Side-chain substitutions in a minibinder directed at a bacterial YwgA family protein

A methionine at the end of a target helix, flanked by a lysine and a glutamate, distinguished the binding site on this bacterial YwgA family protein. An 83-residue helical minibinder was varied against this surface. All structures and binding effects described here, however plausible, were computed and not measured.

Target sequence: MLKDHAKIIHAISVSGEIIGRKKLQKMIYIAKKMEFPFQERFQFHFYGPYSEELTLRVEELCNMGFLDEVKEKKGGYYQYRYTLTEAGQEFLGENTVEMPCLAIA

Starting binder sequence: MEKNLSEFEKETIEVLIILLLVFLKSMGAEKSVMYRVLKKFKGYVSDEKYKEFEKDIEVIFDFLDDDGIETLAKLAEKNVLKN

A model of the two together, with the target as the first chain:
């Protein structure tokens, strides 16, 4: 459902550029614990909280052309950088989502 | 020993703990301060949940940098909600 895609795009739009796949996972994990209405389910792995559903959602956003993923080699590892495309920004504007933090509201 | 609290009160306390930890990080608190504050809630949450919060401190402190904290704050702002 595109509603969940719009929530992820909204979070990225507020953050701006996201450097690192692990940073996105951890950000959404904490937001979900703060009771923002993200639906992706998390489990703890060796490198912290991780959601396969979130990984798939991001891949879908990239395939839709809403999110750019740039892979950079940094020494002995690869780093991914995520930014919204113009199409992604238009998608967000056309698909306004409610993002109440139930714990704050 | 857990205190005698309703399930609603336990759930409320758990959310308040995570909000307080994120707030402490946003104020520049050291990790030791975050653990010290969490310890004050020992007995108000299950041992399993307490250990989960200890992992959350590590997530918040080590992997949620200033940009991530600002993002969470902006998500909470009124301009994120519907028109």
């Amino acid at each position: 459902m595109l509603k969940d895609h719009a929530k992820i795009i909204h979070a990225i739009s507020v953050s701006g550029e996201i450097i690192g796949r692990k940073k996105l996972q951890k950000m959404i994990y904490i937001a979900k614990k703060m009771e923002f209405p993200f639906q992706e389910r998390f489990q703890f792995h060796f490198y912290g909280p991780y959601s396969e559903e979130l990984t798939l959602r991001v891949e879908e956003l990239c395939n839709m052309g809403f999110l750019d993923e740039v892979k950079e080699k940094k020494g002995g590892y690869y780093q991914y950088r995520y930014t919204l495309t113009e199409a992604g920004q238009e998608f967000l504007g056309e698909n306004t989502v409610e993002m109440p933090c139930l714990a704050i509201a | 020993m857990e205190k005698n609290l309703s399930e609603f009160e336990k759930e409320t306390i758990e959310v308040l703990i995570i909000l307080l930890l994120v707030f402490l990080k946003s104020m520049g608190a050291e990790k030791s301060v975050m653990y010290r504050v969490l310890k004050k809630f020992k007995g108000y949450v299950s041992d399993e949940k307490y250990k989960e919060f200890e992992k959350d401190i590590e997530v918040i402190f080590d992997f949620l940098d200033d940009d991530g904290i600002e993002t969470l704050a902006k998500l909470a702002e009124k301009n994120v909600l519907k028109n």

In the starting design, which served as the first lead, binder Ile18, Leu19 and Leu72 surrounded that methionine, target Met34. Binder helix 3 ran along target Lys26, Tyr29, Ile30 and Lys33, while helix 4 extended towards target Val14 and Phe36.

Trial 1. Glu52Met with Phe53Ile was predicted to be an affinity-neutral change. Binder position 52 exchanged a salt bridge to target Lys33 for packing against target Phe44, and position 53 lost a marginal contact. The new packing may have offset the lost ion pair. The current lead was retained.

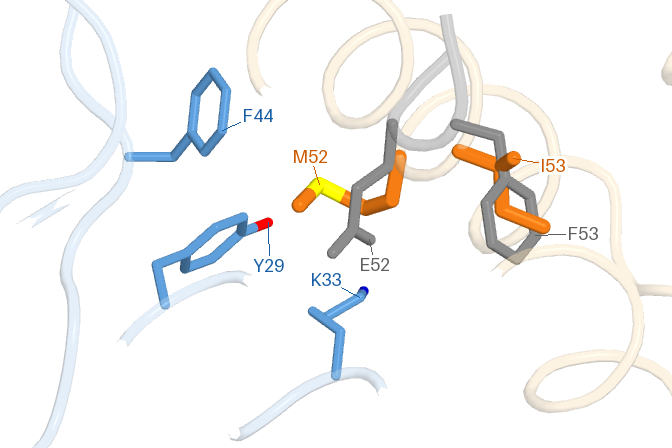
Glu52Met and Phe53Ile near target Tyr29, Lys33 and Phe44, with old side chains gray, new ones orange and target residues blue. Only one of the repeated predictions is pictured each time, with dashes for its possible hydrogen bonds; a bond that most other predictions lack is treated as absent in the text.

Trial 2. Asp65Val with Thr71His was expected to make a looser binder than the current lead and was discarded. In the binder loop, Val65 gave up the salt bridge to target Lys23. In helix 4, His71 preserved the hydrogen bond to target Ser15 but no longer met target Met27. Either loss could have been responsible.

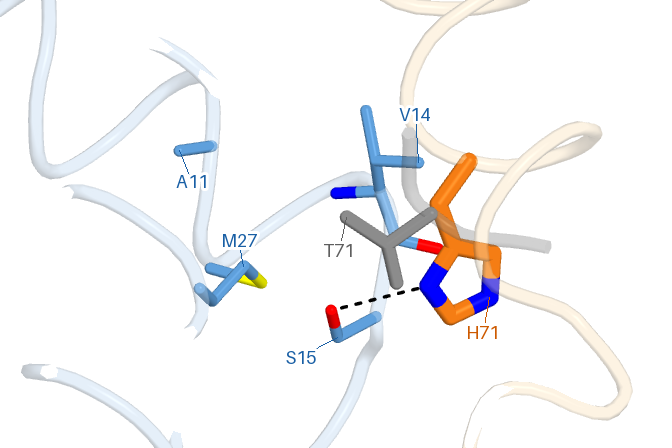
Thr71His beside target Ala11, Val14, Ser15 and Met27.

Trial 3. Glu52Tyr with Leu72Ala was computed to be severely detrimental to binding, and no reliable bound arrangement emerged. Binder Leu72 had rested against target Ile30, Ala31 and Met34, a nonpolar patch that alanine was probably too short to fill. The bridge from binder Glu52 to target Lys33 was removed as well, so the cause was not isolated. Neither substitution was kept.

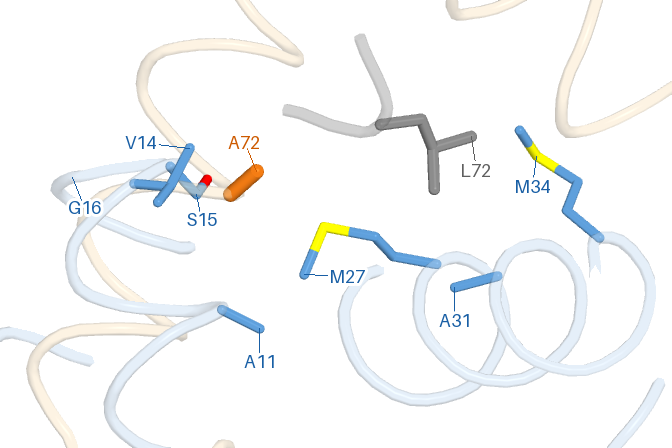
Leu72Ala, superimposed on the earlier design's pose, with target residues including Met27, Ala31 and Met34.

Trial 4. The Leu64Pro, Asp65Val and Leu75Gln variant was modelled as affinity-neutral and was not adopted. The binder shifted: its residue 64 moved from target Met27 and Ile30 to Lys23, the salt bridge at position 65 disappeared, and Gln75 stayed against target Phe36. New packing, including binder Ile69 against target Met27, may have compensated.

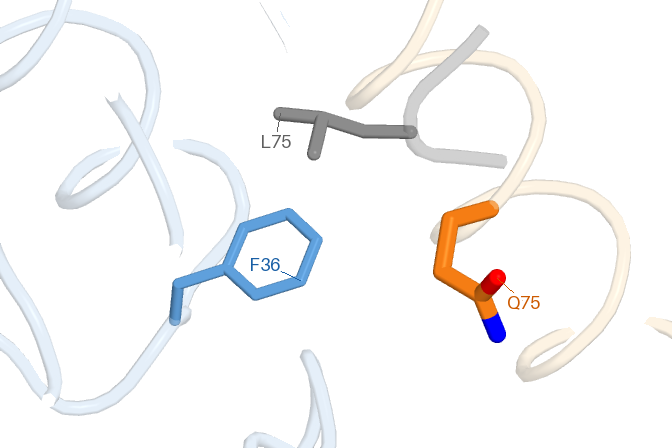
Leu75Gln beside target Phe36, with the old binder superimposed on the new pose.

Trial 5. Asp56Glu, Gly68Tyr and Leu75Gln together were predicted to make a much looser binder, which could not be placed with confidence and was rejected. Binder Asp56 had bonded to target Tyr29 and Lys33, while Gly68 had grazed target Lys23. Since Gln75 had been tolerated in trial 4, the longer acid or the bulky tyrosine seemed the likelier cause.

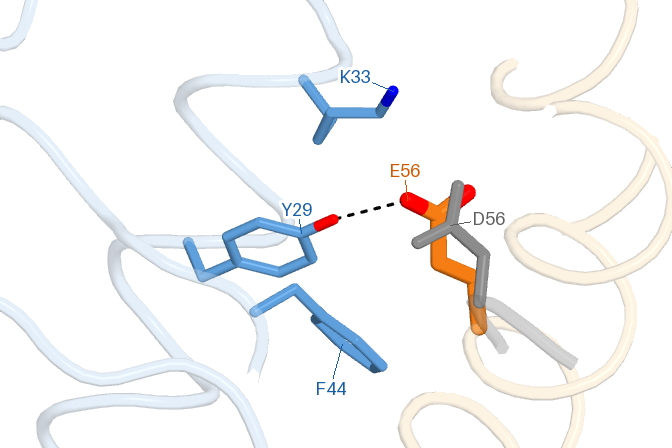
Asp56Glu with target Tyr29, Lys33 and Phe44.

Trial 6. Val80Met was expected to be neutral for binding. Near the end of binder helix 4, valine had only brushed target Val97 and Met99, and methionine found no lasting partner. The position appeared peripheral, and despite some added contacts nearby, the current lead stood.

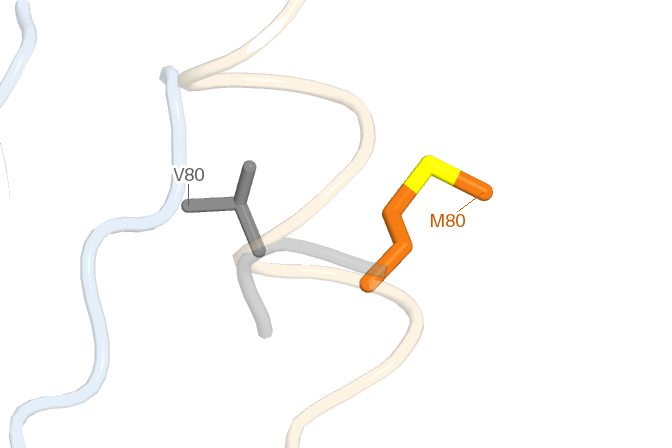
Val80Met, with the old binder superimposed on the new pose.

Trial 7. Val59Leu, Gly68Asp and Leu72Met formed a strongly affinity-reducing combination in the prediction, leaving no dependable complex. Binder Val59 had fitted against target Lys26, Ile30 and Pro49, and Leu72 against the patch around target Ala31. Reshaping these side chains, or adding one at position 68, may have spoiled a close fit. None was carried forward.

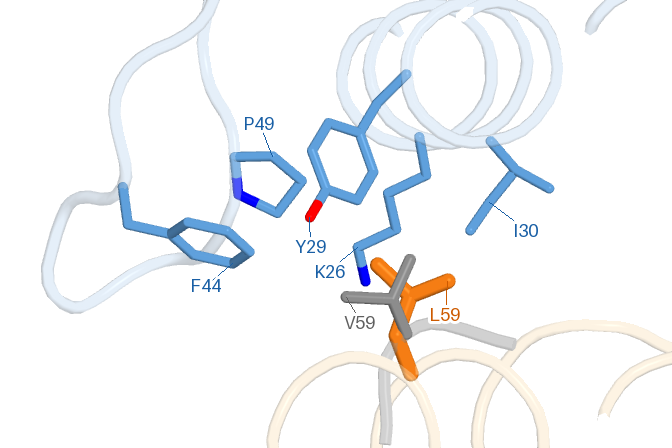
Val59Leu among target Lys26, Tyr29, Ile30, Phe44 and Pro49.

Trial 8. Leu19Arg was predicted to make a tighter binder and entered the current lead. Like leucine, the arginine in binder helix 1 lay against target Met34, but it also reached target Leu102 and hydrogen-bonded to the backbone of both. Its aliphatic stem apparently preserved the packing while its guanidinium group engaged carbonyl oxygens. Binder Leu16 also gained contact with target Ile104.

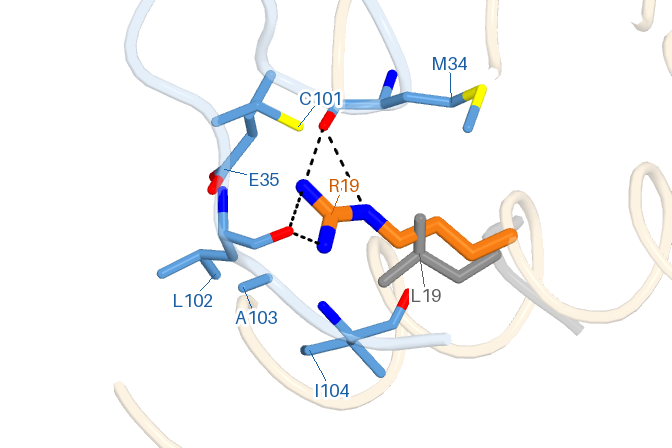
Leu19Arg beside target Met34, Glu35 and Cys101 to Ile104.

Trial 9. Asn79Ser was computed to be neutral for binding and was not retained at this stage. In binder helix 4, packing against target Met99 and Pro100 gave way to a hydrogen bond with the Met99 backbone, seemingly an even exchange.

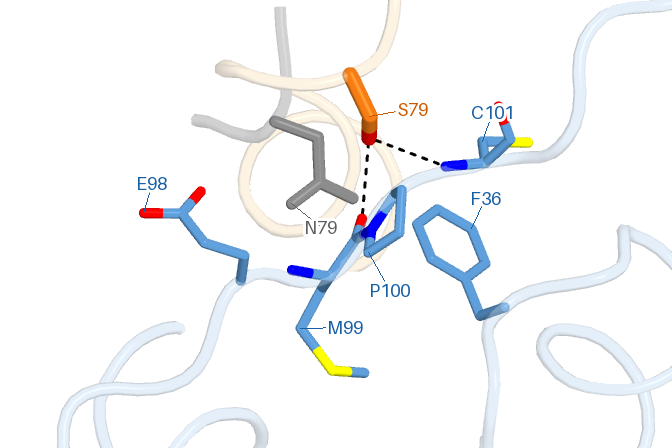
Asn79Ser near target Phe36 and Glu98 to Cys101.

Trial 10. Glu52Arg was predicted to be an affinity-reducing change and was dropped. The arginine lay against target Phe44 and forfeited the bridge to target Lys33, while binder Arg19 lost its hold on target Leu102. Methionine had made a similar trade at position 52 without penalty in trial 1, which suggested that the difficulty was positive charge near the lysine.

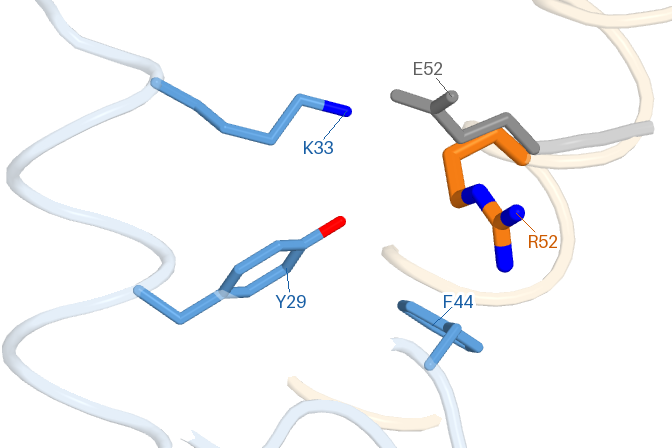
Glu52Arg with target Tyr29, Lys33 and Phe44.

Trial 11. Ala76Tyr, Lys78Glu and Asn79Ser were expected to make a tighter binder, and all passed into the current lead. Along binder helix 4, Tyr76 reached target Met34 and Cys101, whereas alanine had touched Phe36. Glu78 hydrogen-bonded to target His10, where lysine had lacked a partner, and Ser79 bonded to the Cys101 backbone. These gains apparently outweighed the lost bond between binder Thr71 and target Ser15, although no single substitution could be credited.

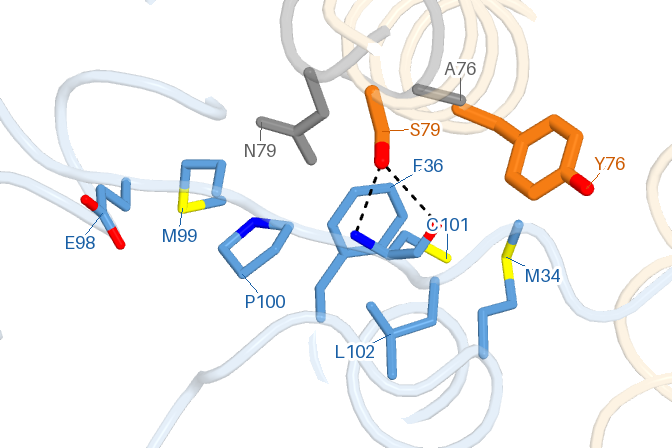
Asn79Ser and Ala76Tyr near target Met34, Phe36 and Glu98 to Leu102.

Trial 12. Val59Ile with Asp67Gln was modelled as beneficial for binding, and both were carried forward. Binder Ile59, larger than valine but still β-branched, lay against target Lys26, Tyr29 and Pro49. Binder Asp67 had scarcely reached target Lys23, whereas the longer glutamine hydrogen-bonded to it and to the backbone of target Glu17. Fuller packing, greater polar reach or both may have helped.

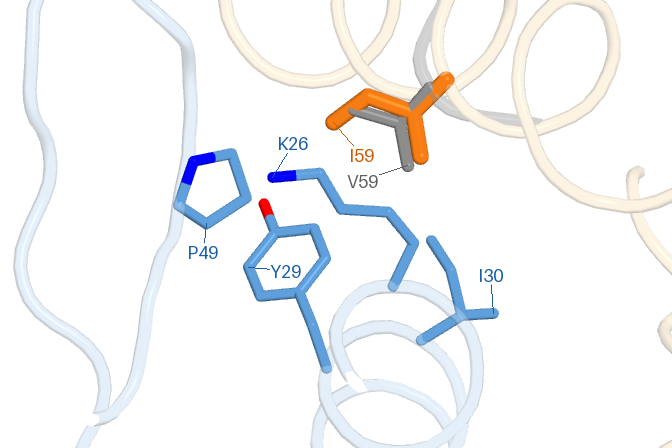
Val59Ile among target Lys26, Tyr29, Ile30 and Pro49.

Trial 13. Ile18Leu with Leu72Ala was predicted to reduce affinity sharply, and the variant, lacking a credible docked position, was set aside. Binder Ile18 and Leu72 had both covered target Ile30 and Met34. The parallel with trial 3 pointed to lost nonpolar bulk at position 72, though Leu72Ala was never examined alone.

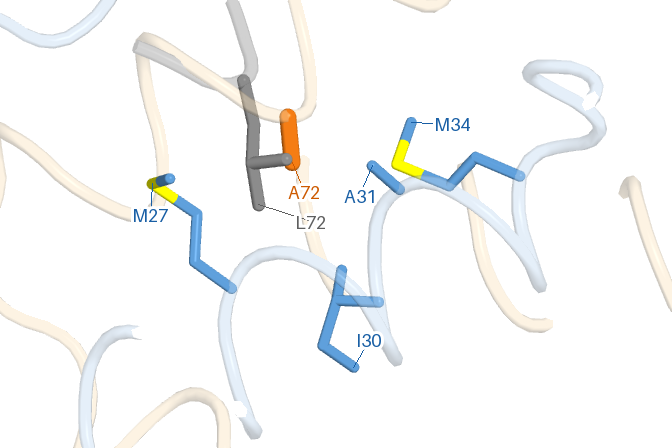
Leu72Ala facing target Met27, Ile30, Ala31 and Met34.

Trial 14. Met34Gln, at the binder's own position 34 in helix 2, and the terminal Asn83Gln were computed to make a tighter binder, which became the current lead. Neither position had a stable contact with the target before or afterwards, so the contacts did not explain the gain.

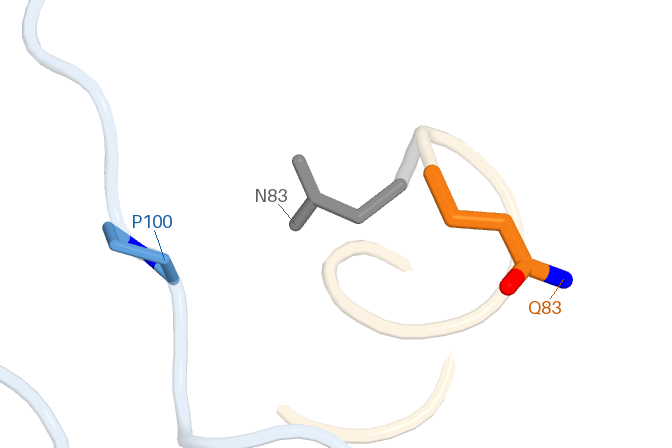
Asn83Gln with target Pro100.

Trial 15. Glu70Arg was expected to be neutral for binding and was not adopted. Neither side chain at this position in binder helix 4 engaged the target persistently, which probably explained why the charge reversal was tolerated.

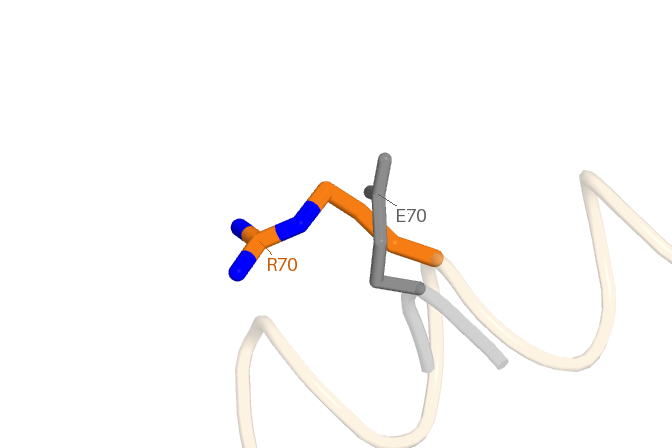
Glu70Arg, with no target residue near enough to be shown.

Trial 16. The Val15Glu, Leu16Ala and Arg19Glu variant was modelled as strongly affinity-reducing and was rejected. In binder helix 1, Glu15 lost valine's packing against target Met34 and sat near the like-charged target Glu35. Glu19 could not donate arginine's hydrogen bond to the Met34 backbone, and Ala16 lost a faint contact with target Ile104. Lost packing, lost bonding and repulsion may all have contributed.

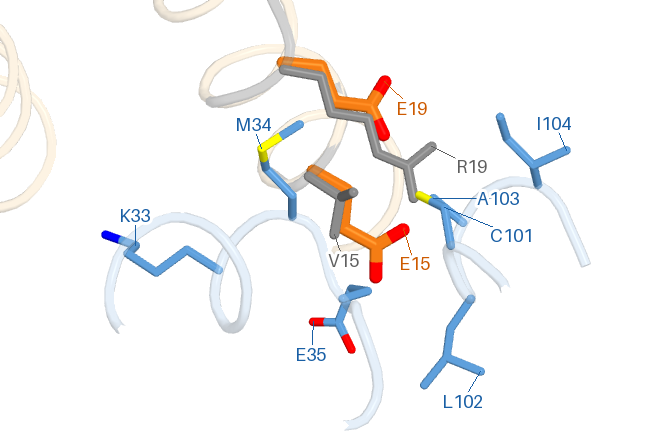
Arg19Glu and Val15Glu near target Lys33 to Glu35 and Cys101 to Ile104.

Trial 17. Val15Lys with Glu77Ile was predicted to make a looser binder, leaving the current lead in place. Binder Lys15 formed a salt bridge with target Glu35 but no longer touched target Met34, while position 77 remained out of steady contact. The ion pair seemed insufficient to repay the lost nonpolar packing.

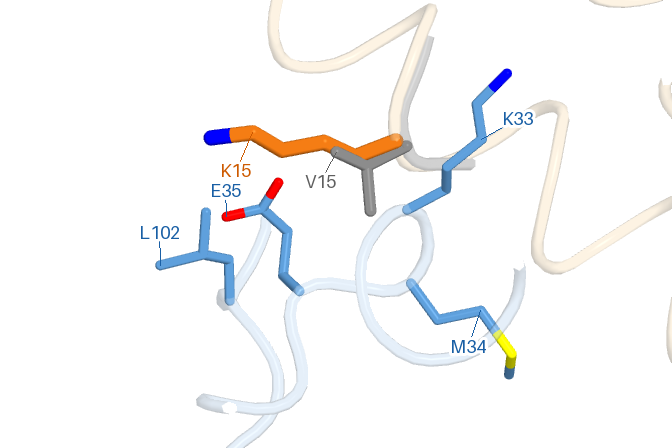
Val15Lys, in the double substitution, beside target Lys33, Met34, Glu35 and Leu102.

Trial 18. Val15Lys alone was computed to be detrimental to binding and was not kept. The lysine lay against target Glu35 and Leu102, again without valine's contact with target Met34. Since variants with either charge at binder position 15 had fared worse, nonpolar packing probably mattered more there than charge pairing.

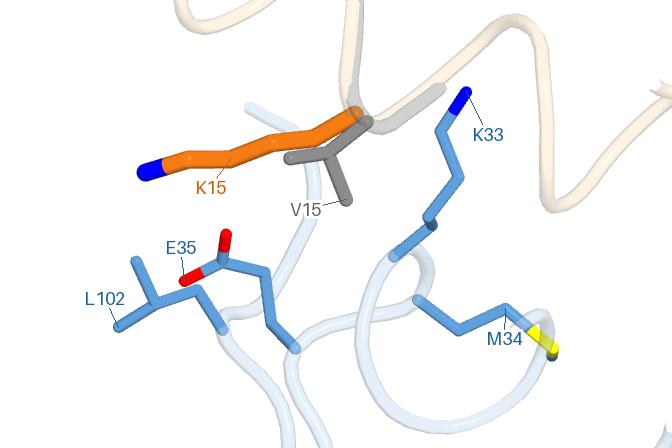
Val15Lys beside target Lys33, Met34, Glu35 and Leu102.

Trial 19. Leu75Phe with Ser79Asp was predicted to be a strongly affinity-reducing change and was discarded. Binder Phe75 kept leucine's contacts with target Ala11, Val14 and Phe36 and added Phe38. Binder Asp79 lost serine's bond to the target Cys101 backbone and lay against Met99 and Pro100. Crowding by the ring or partial burial of the carboxylate may have been costly, but the two were not separated.

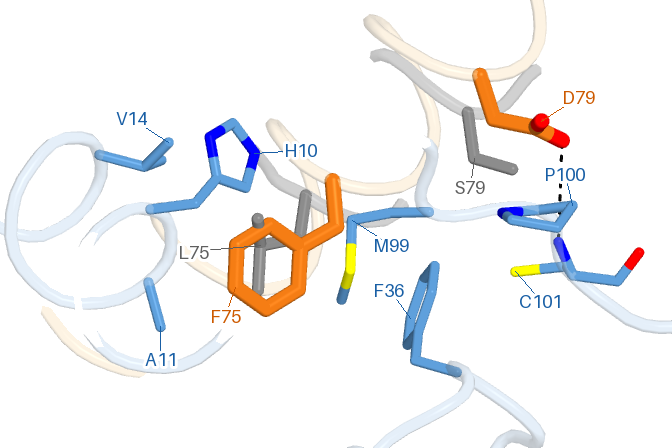
Leu75Phe and Ser79Asp near target His10, Ala11, Val14, Phe36 and Met99 to Cys101.

The best design overall was that of trial 14, which was predicted to bind far better than the starting design. It carried Leu19Arg, Met34Gln, Val59Ile, Asp67Gln, Ala76Tyr, Lys78Glu, Asn79Ser and Asn83Gln.

Final binder sequence: MEKNLSEFEKETIEVLIIRLLVFLKSMGAEKSVQYRVLKKFKGYVSDEKYKEFEKDIEIIFDFLDDQGIETLAKLYEESVLKQ

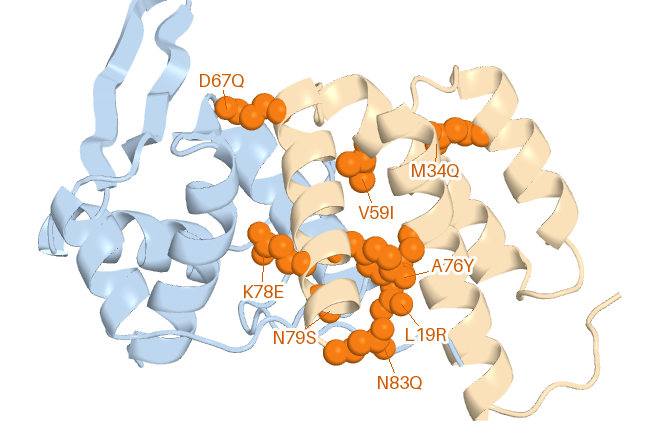
The final complex, with the target pale blue, the binder pale orange and side chains that differ from the start as orange spheres.

Taken together, the predictions favored a nonpolar core over target Met27, Ile30, Ala31 and Met34, supplied by binder Leu72, Ile18, a compact valine at 15 and a β-branched residue at 59. Binder Tyr76 adjoined this core, and Leu75 covered target Ala11, Val14 and Phe36. At the rim they favored side chains able to hydrogen-bond to the target backbone: Arg19 to Met34, Gln67 to Glu17 and Ile19, and Ser79 to Cys101. Of these, only Arg19 improved predicted binding as a single substitution. Binder acids completed the interface, with Glu52 and Asp56 facing target Lys33, Asp65 facing target Lys23, and Glu78 facing target His10.

The predictions disfavored charge at binder position 15 and a positive side chain at 52. On the less direct evidence of combined substitutions, they also argued against shortening Leu72, replacing Gly68, placing an acid at 19, or pairing an aromatic ring at 75 with an acid at 79.